# A minibinder against ribonuclease VapC

At the end of one helix in the VapC ribonuclease from Sphingomonadales sits a glutamate that meets both the backbone and a side chain of our starting binder. That binder is 63 residues long, with a short helix 1, a long helix 2 and an acidic tail. Binding has not been measured: every structure and outcome here is a computational prediction.

Target sequence: MTSIGPGRCCSVTDLRVAPRFLLDSNICIYLLEALSDRARHRAESCALGEVVTSAVVYAEVLRGVDPADGHAMRAMRAFFDLITPLPFDTTAAEAYQRLPFRRGRFDRLIGAHALALRLTVVTANVSDYADIPGLSVENWTQ

Starting binder: QDFFSLIRELRGFLSFRTLLRLLLEAAQPFLENRFEKWRRRKRRGAGSNDDDEEEEEEEEERR

The two are predicted to dock like this:
């Protein structure tokens, strides 16, 4: 936790609102490319700090952008300043160990991360997560 | 213009709704169609190597 003095901006983690929703890669891309007004309006209805993502999602989305494209990179970083990529730690890894094996390894890691943190996964493909007991899943494009 | 740095500075003064709306509107010209190749690659490769791994794993369990 960083010390916050007068006149400095607080980090997102200083807010009292607990995270509730962890965005999958496809939802992040839908927001960034303006492909779903429904997803945008739903995300906009949340309070600052309620909507986060996983470092796994961050890694996947970053591969879609050329790191030499300064404008796109600045836009991406600003987006993930608002929708913070949470670290995938050993607690998430232990949750991953207990999941049913399926194709699409990122979906397994993302679901495990959300399960470990007790967050709802937001995705356009709810079937990717339907086999994970105890995981809440929402589709904000519908 | 450094509009994205401004959005970061305004986090203490504006709601998440306003911040997200401003950010997404400003970002769209720079990110529109950037992920099309990612989506095509994801569709093509979705089951290829993972299918092989899953099939091999199931076969070993049977044995």
């Amino acid at each position: 936790m960083t010390s916050i003095g007068p006149g400095r901006c607080c980090s997102v983690t200083d807010l009292r609102v607990a995270p509730r929703f962890l965005l999958d890669s496809n939802i992040c891309i839908y927001l960034l490319e303006a492909l779903s007004d429904r997803a945008r309006h739903r995300a906009e209805s949340c309070a600052l700090g309620e909507v986060v993502t996983s470092a796994v999602v961050y890694a996947e989305v970053l591969r879609g952008v050329d790191p030499a494209d300064g404008h796109a990179m600045r836009a991406m970083r600003a987006f993930f300043d608002l929708i913070t990529p949470l670290p995938f730690d050993t607690t998430a890894a232990e949750a991953y160990q207990r999941l049913p094996f399926r194709r699409g390894r990122f979906d397994r890691l993302i679901g495990a991360h959300a399960l470990a943190l007790r967050l709802t996964v937001v995705t356009a493909n709810v079937s990717d997560y339907a086999d994970i007991p105890g995981l809440s899943v929402e589709n904000w494009t519908q | 213009q450094d509009f994205f740095s401004l959005i970061r500075e305004l986090r203490g003064f504006l709601s998440f709704r306003t911040l997200l709306r401003l950010l997404l509107e400003a970002a769209q010209p720079f990110l529109e169609n950037r992920f099309e190749k990612w989506r095509r690659r994801k569709r093509r490769g979705a089951g290829s190597n993972d299918d092989d791994e899953e099939e091999e794993e199931e076969e070993e369990e049977r044995r």

Mutations always refer to the binder. Each design is built on and compared with the reference, the best design up to that point.

## The charged edges

The R17K/K42R/E57D variant's predicted affinity for the target is maintained. On helix 2, Lys17 still rests against target Glu44, and Arg42 keeps the salt bridge to target Glu60. Tail position 57 has no lasting contact either way. Charges and partners are preserved, and the starting design stays the reference.

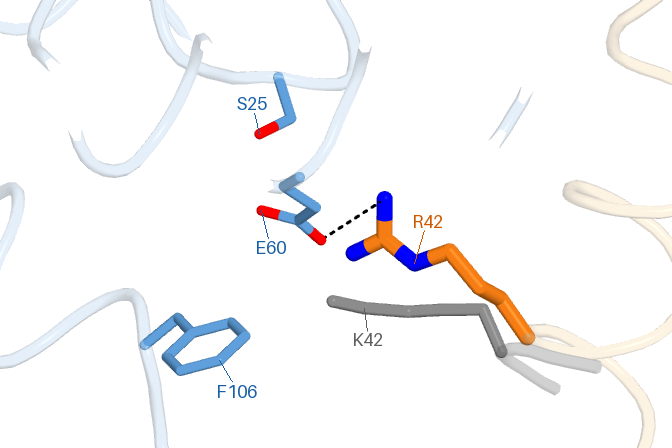
K42R near target Ser25, Glu60 and Phe106, with the old side chain in gray, the new one in orange and target residues in blue. Throughout, dashed lines are the polar contacts of just the one model drawn; the text goes by what most predictions agree on, which may be fewer bonds.

A second triple mutation in the binder, R11K/R17A/Q28R, is predicted to strengthen binding. Lys11, on helix 1, keeps the arginine's contact with target Leu82 and its hydrogen bond to the backbone of target Asp81, and adds a salt bridge to that aspartate. Ala17 still meets target Glu44, while Arg28 only grazes target Ala34. We cannot divide the credit, and all three mutations enter the new reference.

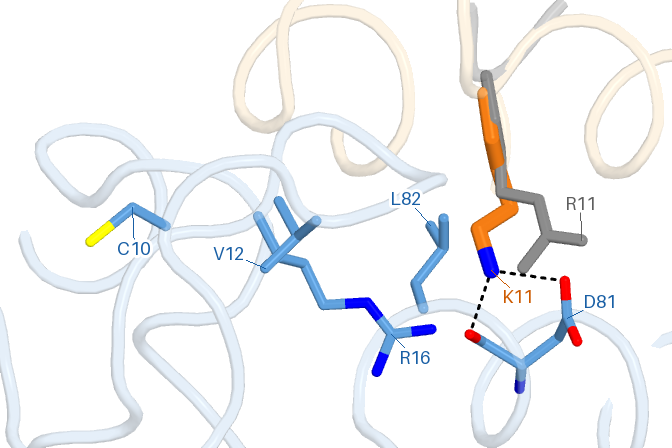
R11K with target Arg16, Asp81 and Leu82.

## The hydrophobic face and its margins

Basically, L31E pushes predicted binding downward. The binder's Leu31, on helix 2, lies against target Leu32, Ala72, Ala75 and Met76, and glutamate holds none of these. The binder repositions, and its Phe35 loses target Val61, Gly64 and Met76. A carboxylate is probably too costly to bury here, and we keep leucine.

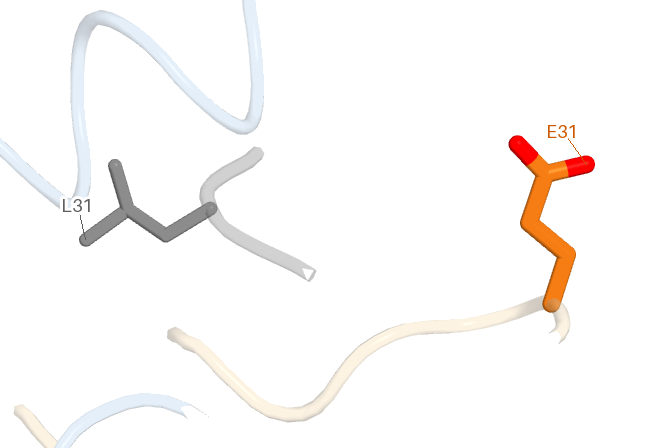
L31E, with the old binder overlaid on the new pose and no target residue near enough to draw.

The K11M variant's predicted affinity increases. Methionine gives up the lysine's contacts with target Asp81 and Leu82 and reaches target Leu48, while the binder's Ile7 gains target Ala78 and its Phe16 and Leu20 gain Leu82. Nonpolar packing here seems worth more than an exposed salt bridge. This becomes the reference.

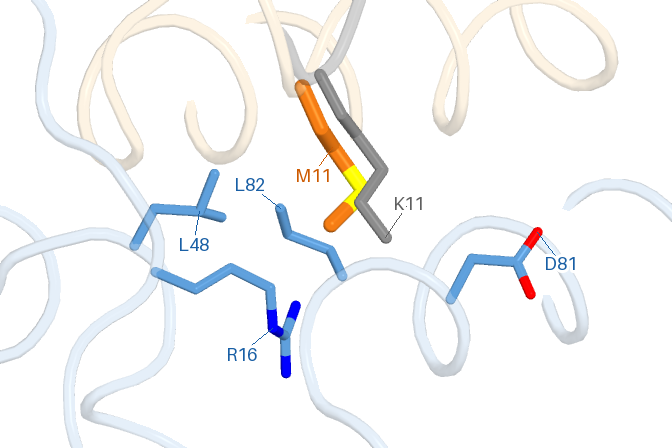
K11M among target Arg16, Leu48, Asp81 and Leu82.

Farther along helix 2, A46E in the binder leaves predicted binding as it is. Neither side chain settles against the target, so the added charge has little to act on. The reference is unchanged.

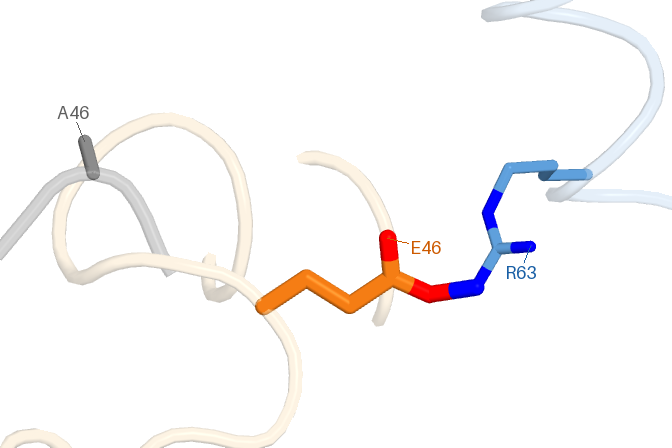
A46E near target Arg63, with the old binder overlaid on the new pose.

Basically, L31I moves predicted binding neither up nor down. Isoleucine covers target Ala72, Ala75 and Met76, as leucine does in this reference, and also touches target Leu32. Set beside the glutamate result, this suggests that nonpolar character matters more here than exact branching. Leucine stays.

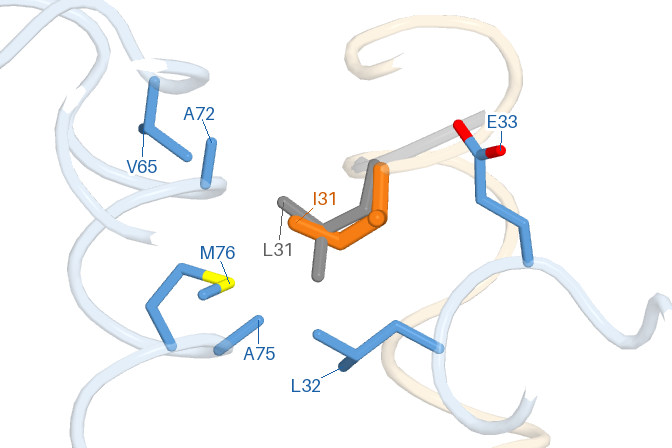
L31I with target Leu32, Ala72, Ala75 and Met76.

The F4M variant's predicted affinity decreases sharply. Phe4 lays its ring across target Arg74, Ala75 and Ala78, where the small alanines leave room for a flat group. Methionine finds no stable seat, and the binder's Ile7, Arg8 and Met11 lose contacts too. The ring appears to anchor helix 1, and it is retained.

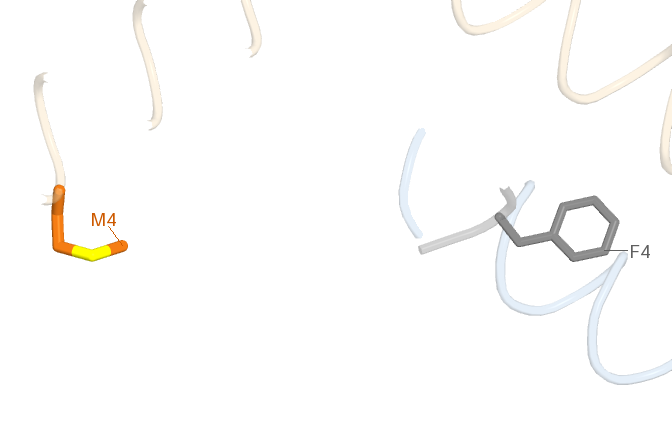
F4M, with the old binder overlaid on the new pose and no target residue within drawing range.

An aromatic exchange on helix 2, W38Y in the binder, leaves predicted binding about where it was. Tyrosine covers target Ser25, Ile29 and Glu60 just as tryptophan does, so either ring seems adequate in this background. The reference keeps tryptophan.

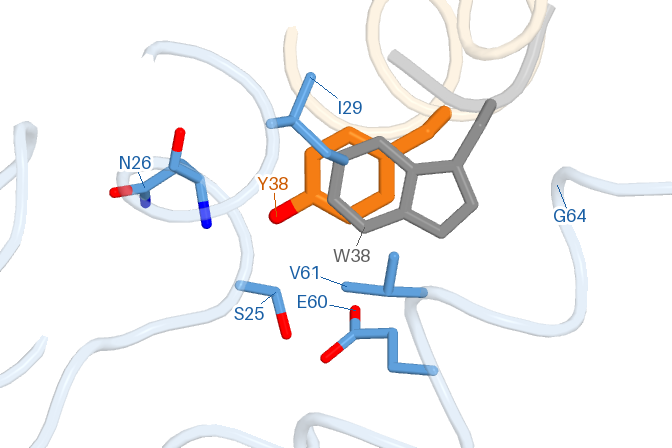
W38Y beside target Ser25, Asn26, Ile29 and Glu60.

Basically, G45R does nothing appreciable to predicted binding. Gly45, on helix 2, has no regular partner, and arginine only brushes target Arg105, whose like charge offers no salt bridge. It is not carried forward.

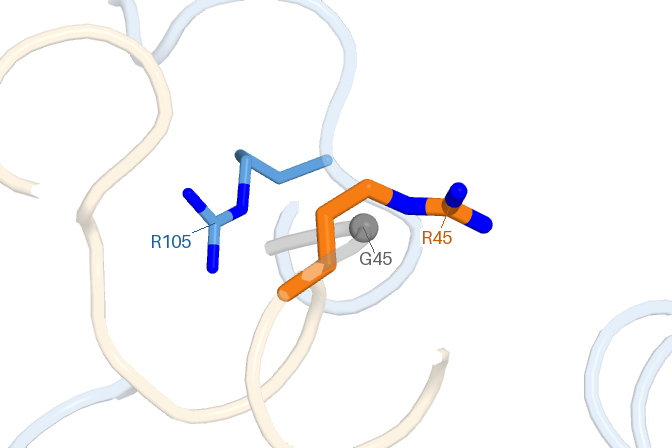
G45R beside target Arg105.

## Around target Glu33 and the neighboring patches

The R34L variant's predicted affinity increases. Arg34, on helix 2, forms a salt bridge with target Asp69. With leucine the binder reseats, and position 34 enters the hollow formed by target Ile29, Val61, Gly64, Val65 and Met76, the surface that binder Phe35 covers in the starting design. Phe35 loses target Ile29 and its backbone hydrogen bond to target Glu33, while binder Arg28 settles against target Glu33 and Ala34. Burying a leucine plausibly outweighs the lost polar contacts, and this becomes the reference.

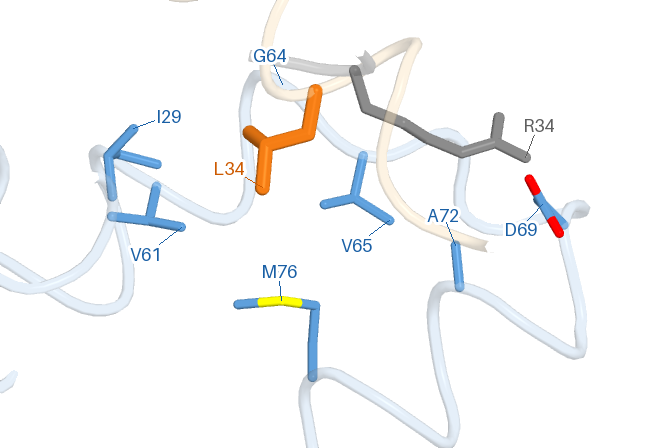
R34L with target Ile29, Val61, Gly64, Val65, Asp69 and Met76.

Nearby on helix 2, R28F in the binder is predicted to weaken binding greatly. Phenylalanine touches target Glu33 and Ala34 just as arginine does, but it cannot complement the glutamate's charge. Binder Leu34 also loses target Val61 and Val65, and binder Trp38 loses the hydrogen bond it now makes to target Asn26. The seating of the helix may depend on this position, so arginine stays.

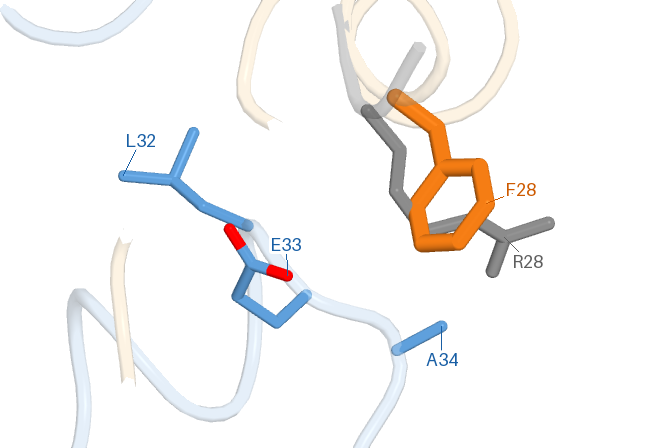
R28F against target Leu32, Glu33 and Ala34.

Basically, I7L pushes predicted binding far downward. Ile7, on helix 1, fits against target Ala78, Asp81 and Leu82, whereas leucine makes no persistent contact. Binder Leu34 again loses both target valines. The two side chains are isomers, so shape is the likely issue, and we keep isoleucine.

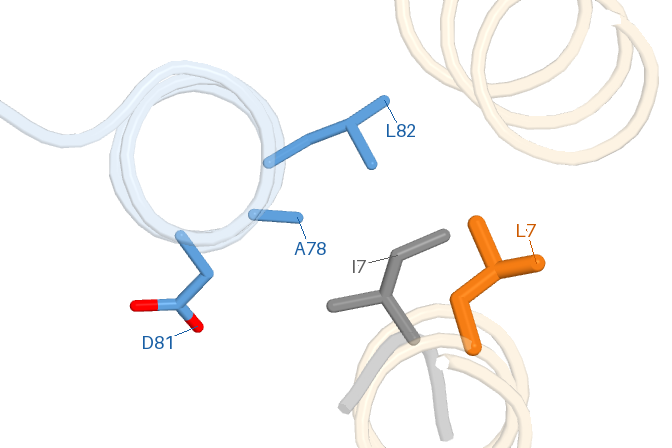
I7L with target Ala78, Asp81 and Leu82.

The R39K variant's predicted affinity decreases. Arg39, on helix 2, forms a salt bridge with target Glu33 that lysine fails to maintain, and binder Leu34 slips off target Val61 and Val65. The longer reach and broader hydrogen-bonding group of arginine probably matter beyond its charge. The reference stands.

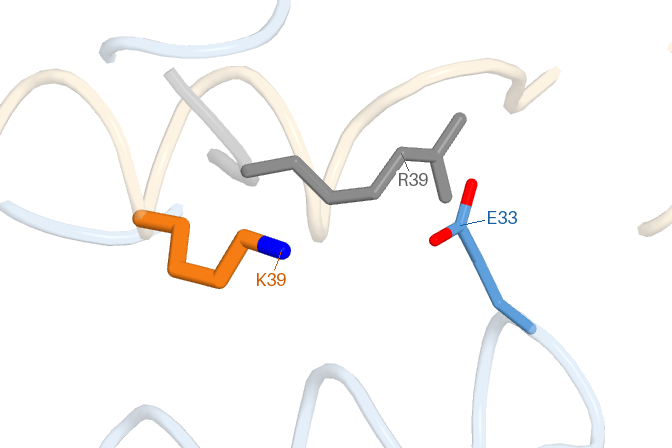
R39K with target Glu33.

A triple mutation on helix 2, F30Y/F35R/W38Y in the binder, is predicted to weaken binding. Tyr30 keeps target His71. Arg35 trades side-chain contact with target Leu32 and Glu33 for target Ile29 and Leu35, plus a backbone hydrogen bond to Glu33. Tyr38 keeps target Ser25 and Ile29 but loses Asn26, Glu60 and Val61, and the binder's Arg39 salt bridge disappears. W38Y alone was neutral, but that preceded the reseating by Leu34, so no single mutation can be blamed or cleared. None is kept.

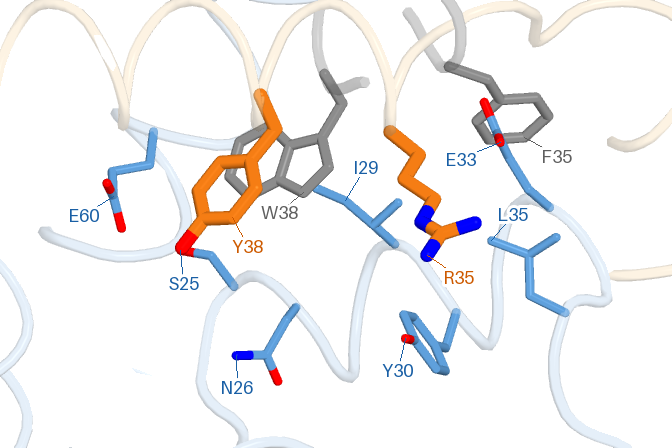
W38Y and F35R near target Ser25, Asn26, Ile29, Glu33, Leu35 and Glu60.

Basically, A27G pushes predicted binding steeply downward. Alanine and glycine both only skim target Ala75, so the local contact does not explain it. Glycine may loosen helix 2, which would fit binder Leu34 losing the target valines and binder Phe35 losing target Leu32. Alanine stays.

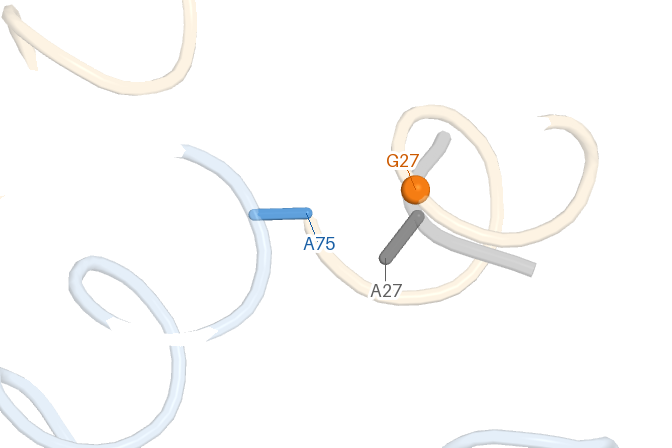
A27G opposite target Ala75.

## The Leu48 and Val61 sides of the target

The M11L/L34Y/E55F variant's predicted affinity decreases sharply. Leu11 only skirts target Leu48, Asp81 and Leu82, where methionine sits firmly against both leucines. The binder shifts, and Tyr34 keeps target Gly64 and Val65 but leaves Ile29, Val61 and Met76 for Asp66, Ala72 and a hydrogen bond to Asp69. In the tail, Phe55 exchanges a salt bridge with target Arg63 for contact with target Glu60. Tyrosine may fit the hollow poorly, but the effects cannot be separated. The reference is unchanged.

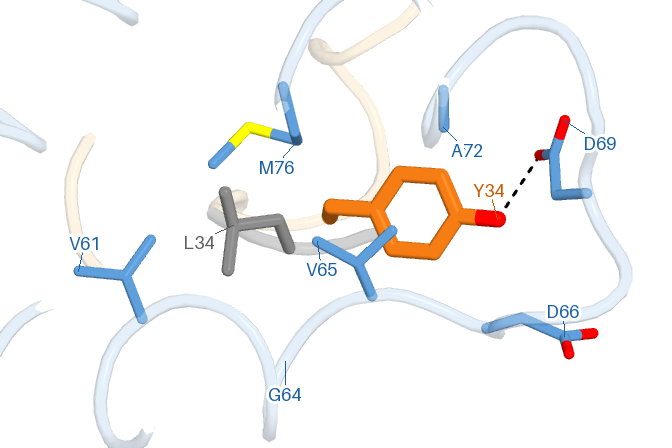
L34Y among target Val61, Gly64, Val65, Asp66, Asp69, Ala72 and Met76.

Spanning both helices, M11L/L24F/L34P in the binder is predicted to weaken binding severely. The complex has no reliable placement, so new contacts cannot be read. In the reference, Leu24 sits against target Leu31, Leu32, Arg40 and Phe79, while Met11 and Leu34 occupy their own nonpolar patches. Proline could break helix 2 and phenylalanine could crowd its site, though neither is tested alone. The design is set aside.

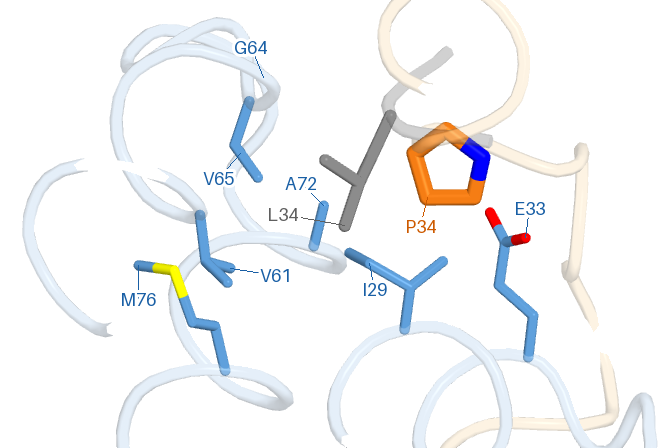
L34P with target Ile29, Val61, Gly64, Val65 and Met76.

Basically, M11K pushes predicted binding far downward. Lysine regains the salt bridge and backbone hydrogen bond to target Asp81 and keeps target Leu82, but abandons target Leu48. Binder Ile7 loses target Ala78 and Asp81, and binder Leu34 loses target Val61. As with K11M, methionine appears to support the surrounding packing better, and it stays.

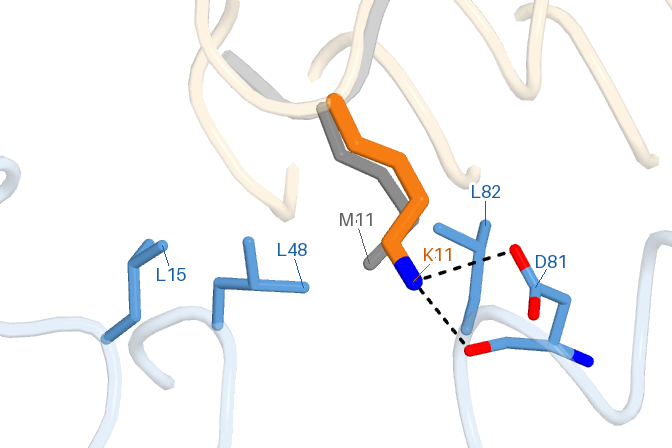
M11K with target Leu15, Leu48, Asp81 and Leu82.

## What this target wants

The best design overall carries R11M/R17A/Q28R/R34L. It is predicted to bind far better than the start, and its interface is modelled with confidence.

Final binder: QDFFSLIRELMGFLSFATLLRLLLEAARPFLENLFEKWRRRKRRGAGSNDDDEEEEEEEEERR

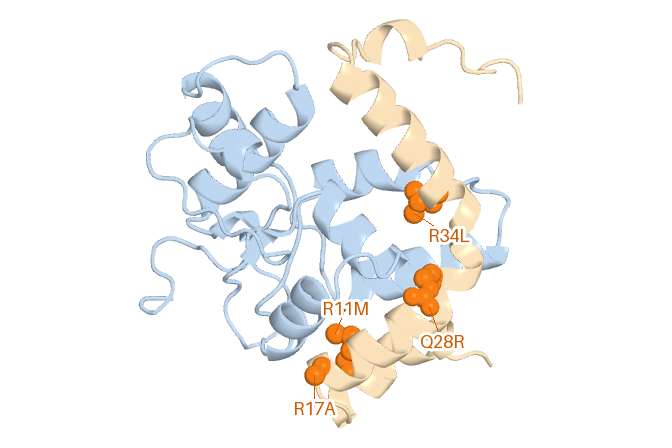
The whole final complex, with the target in pale blue, the binder in pale orange and side chains that differ from the start as orange spheres.

The predictions favor an extended nonpolar face across both binder helices. On helix 1, that means the Phe4 ring over target Arg74, Ala75 and Ala78, the branched Ile7 against target Ala78 and Leu82, and Met11 reaching target Leu48. On helix 2, they favor an aliphatic residue at 31 beside target Ala72 and Met76, and Leu34 in the hollow by target Val61 and Val65. Binder Phe16, Leu19, Leu23 and Leu24 fill out this face, and Phe30 and Phe35 flank it, though none is tested individually.

Around target Glu33, the predictions favor arginine at binder positions 28 and 39. An aromatic ring suits position 38, with tryptophan also hydrogen bonding to target Asn26 in the final pose. Binder positions 45 and 46 tolerate the charges tried, with no predicted gain.

The changes to avoid are charged side chains at 11, 31 or 34, even when they offer a salt bridge, and glycine at 27. Mild-looking swaps also need care, since F4M, I7L and R39K each lose their target contacts and lower predicted binding.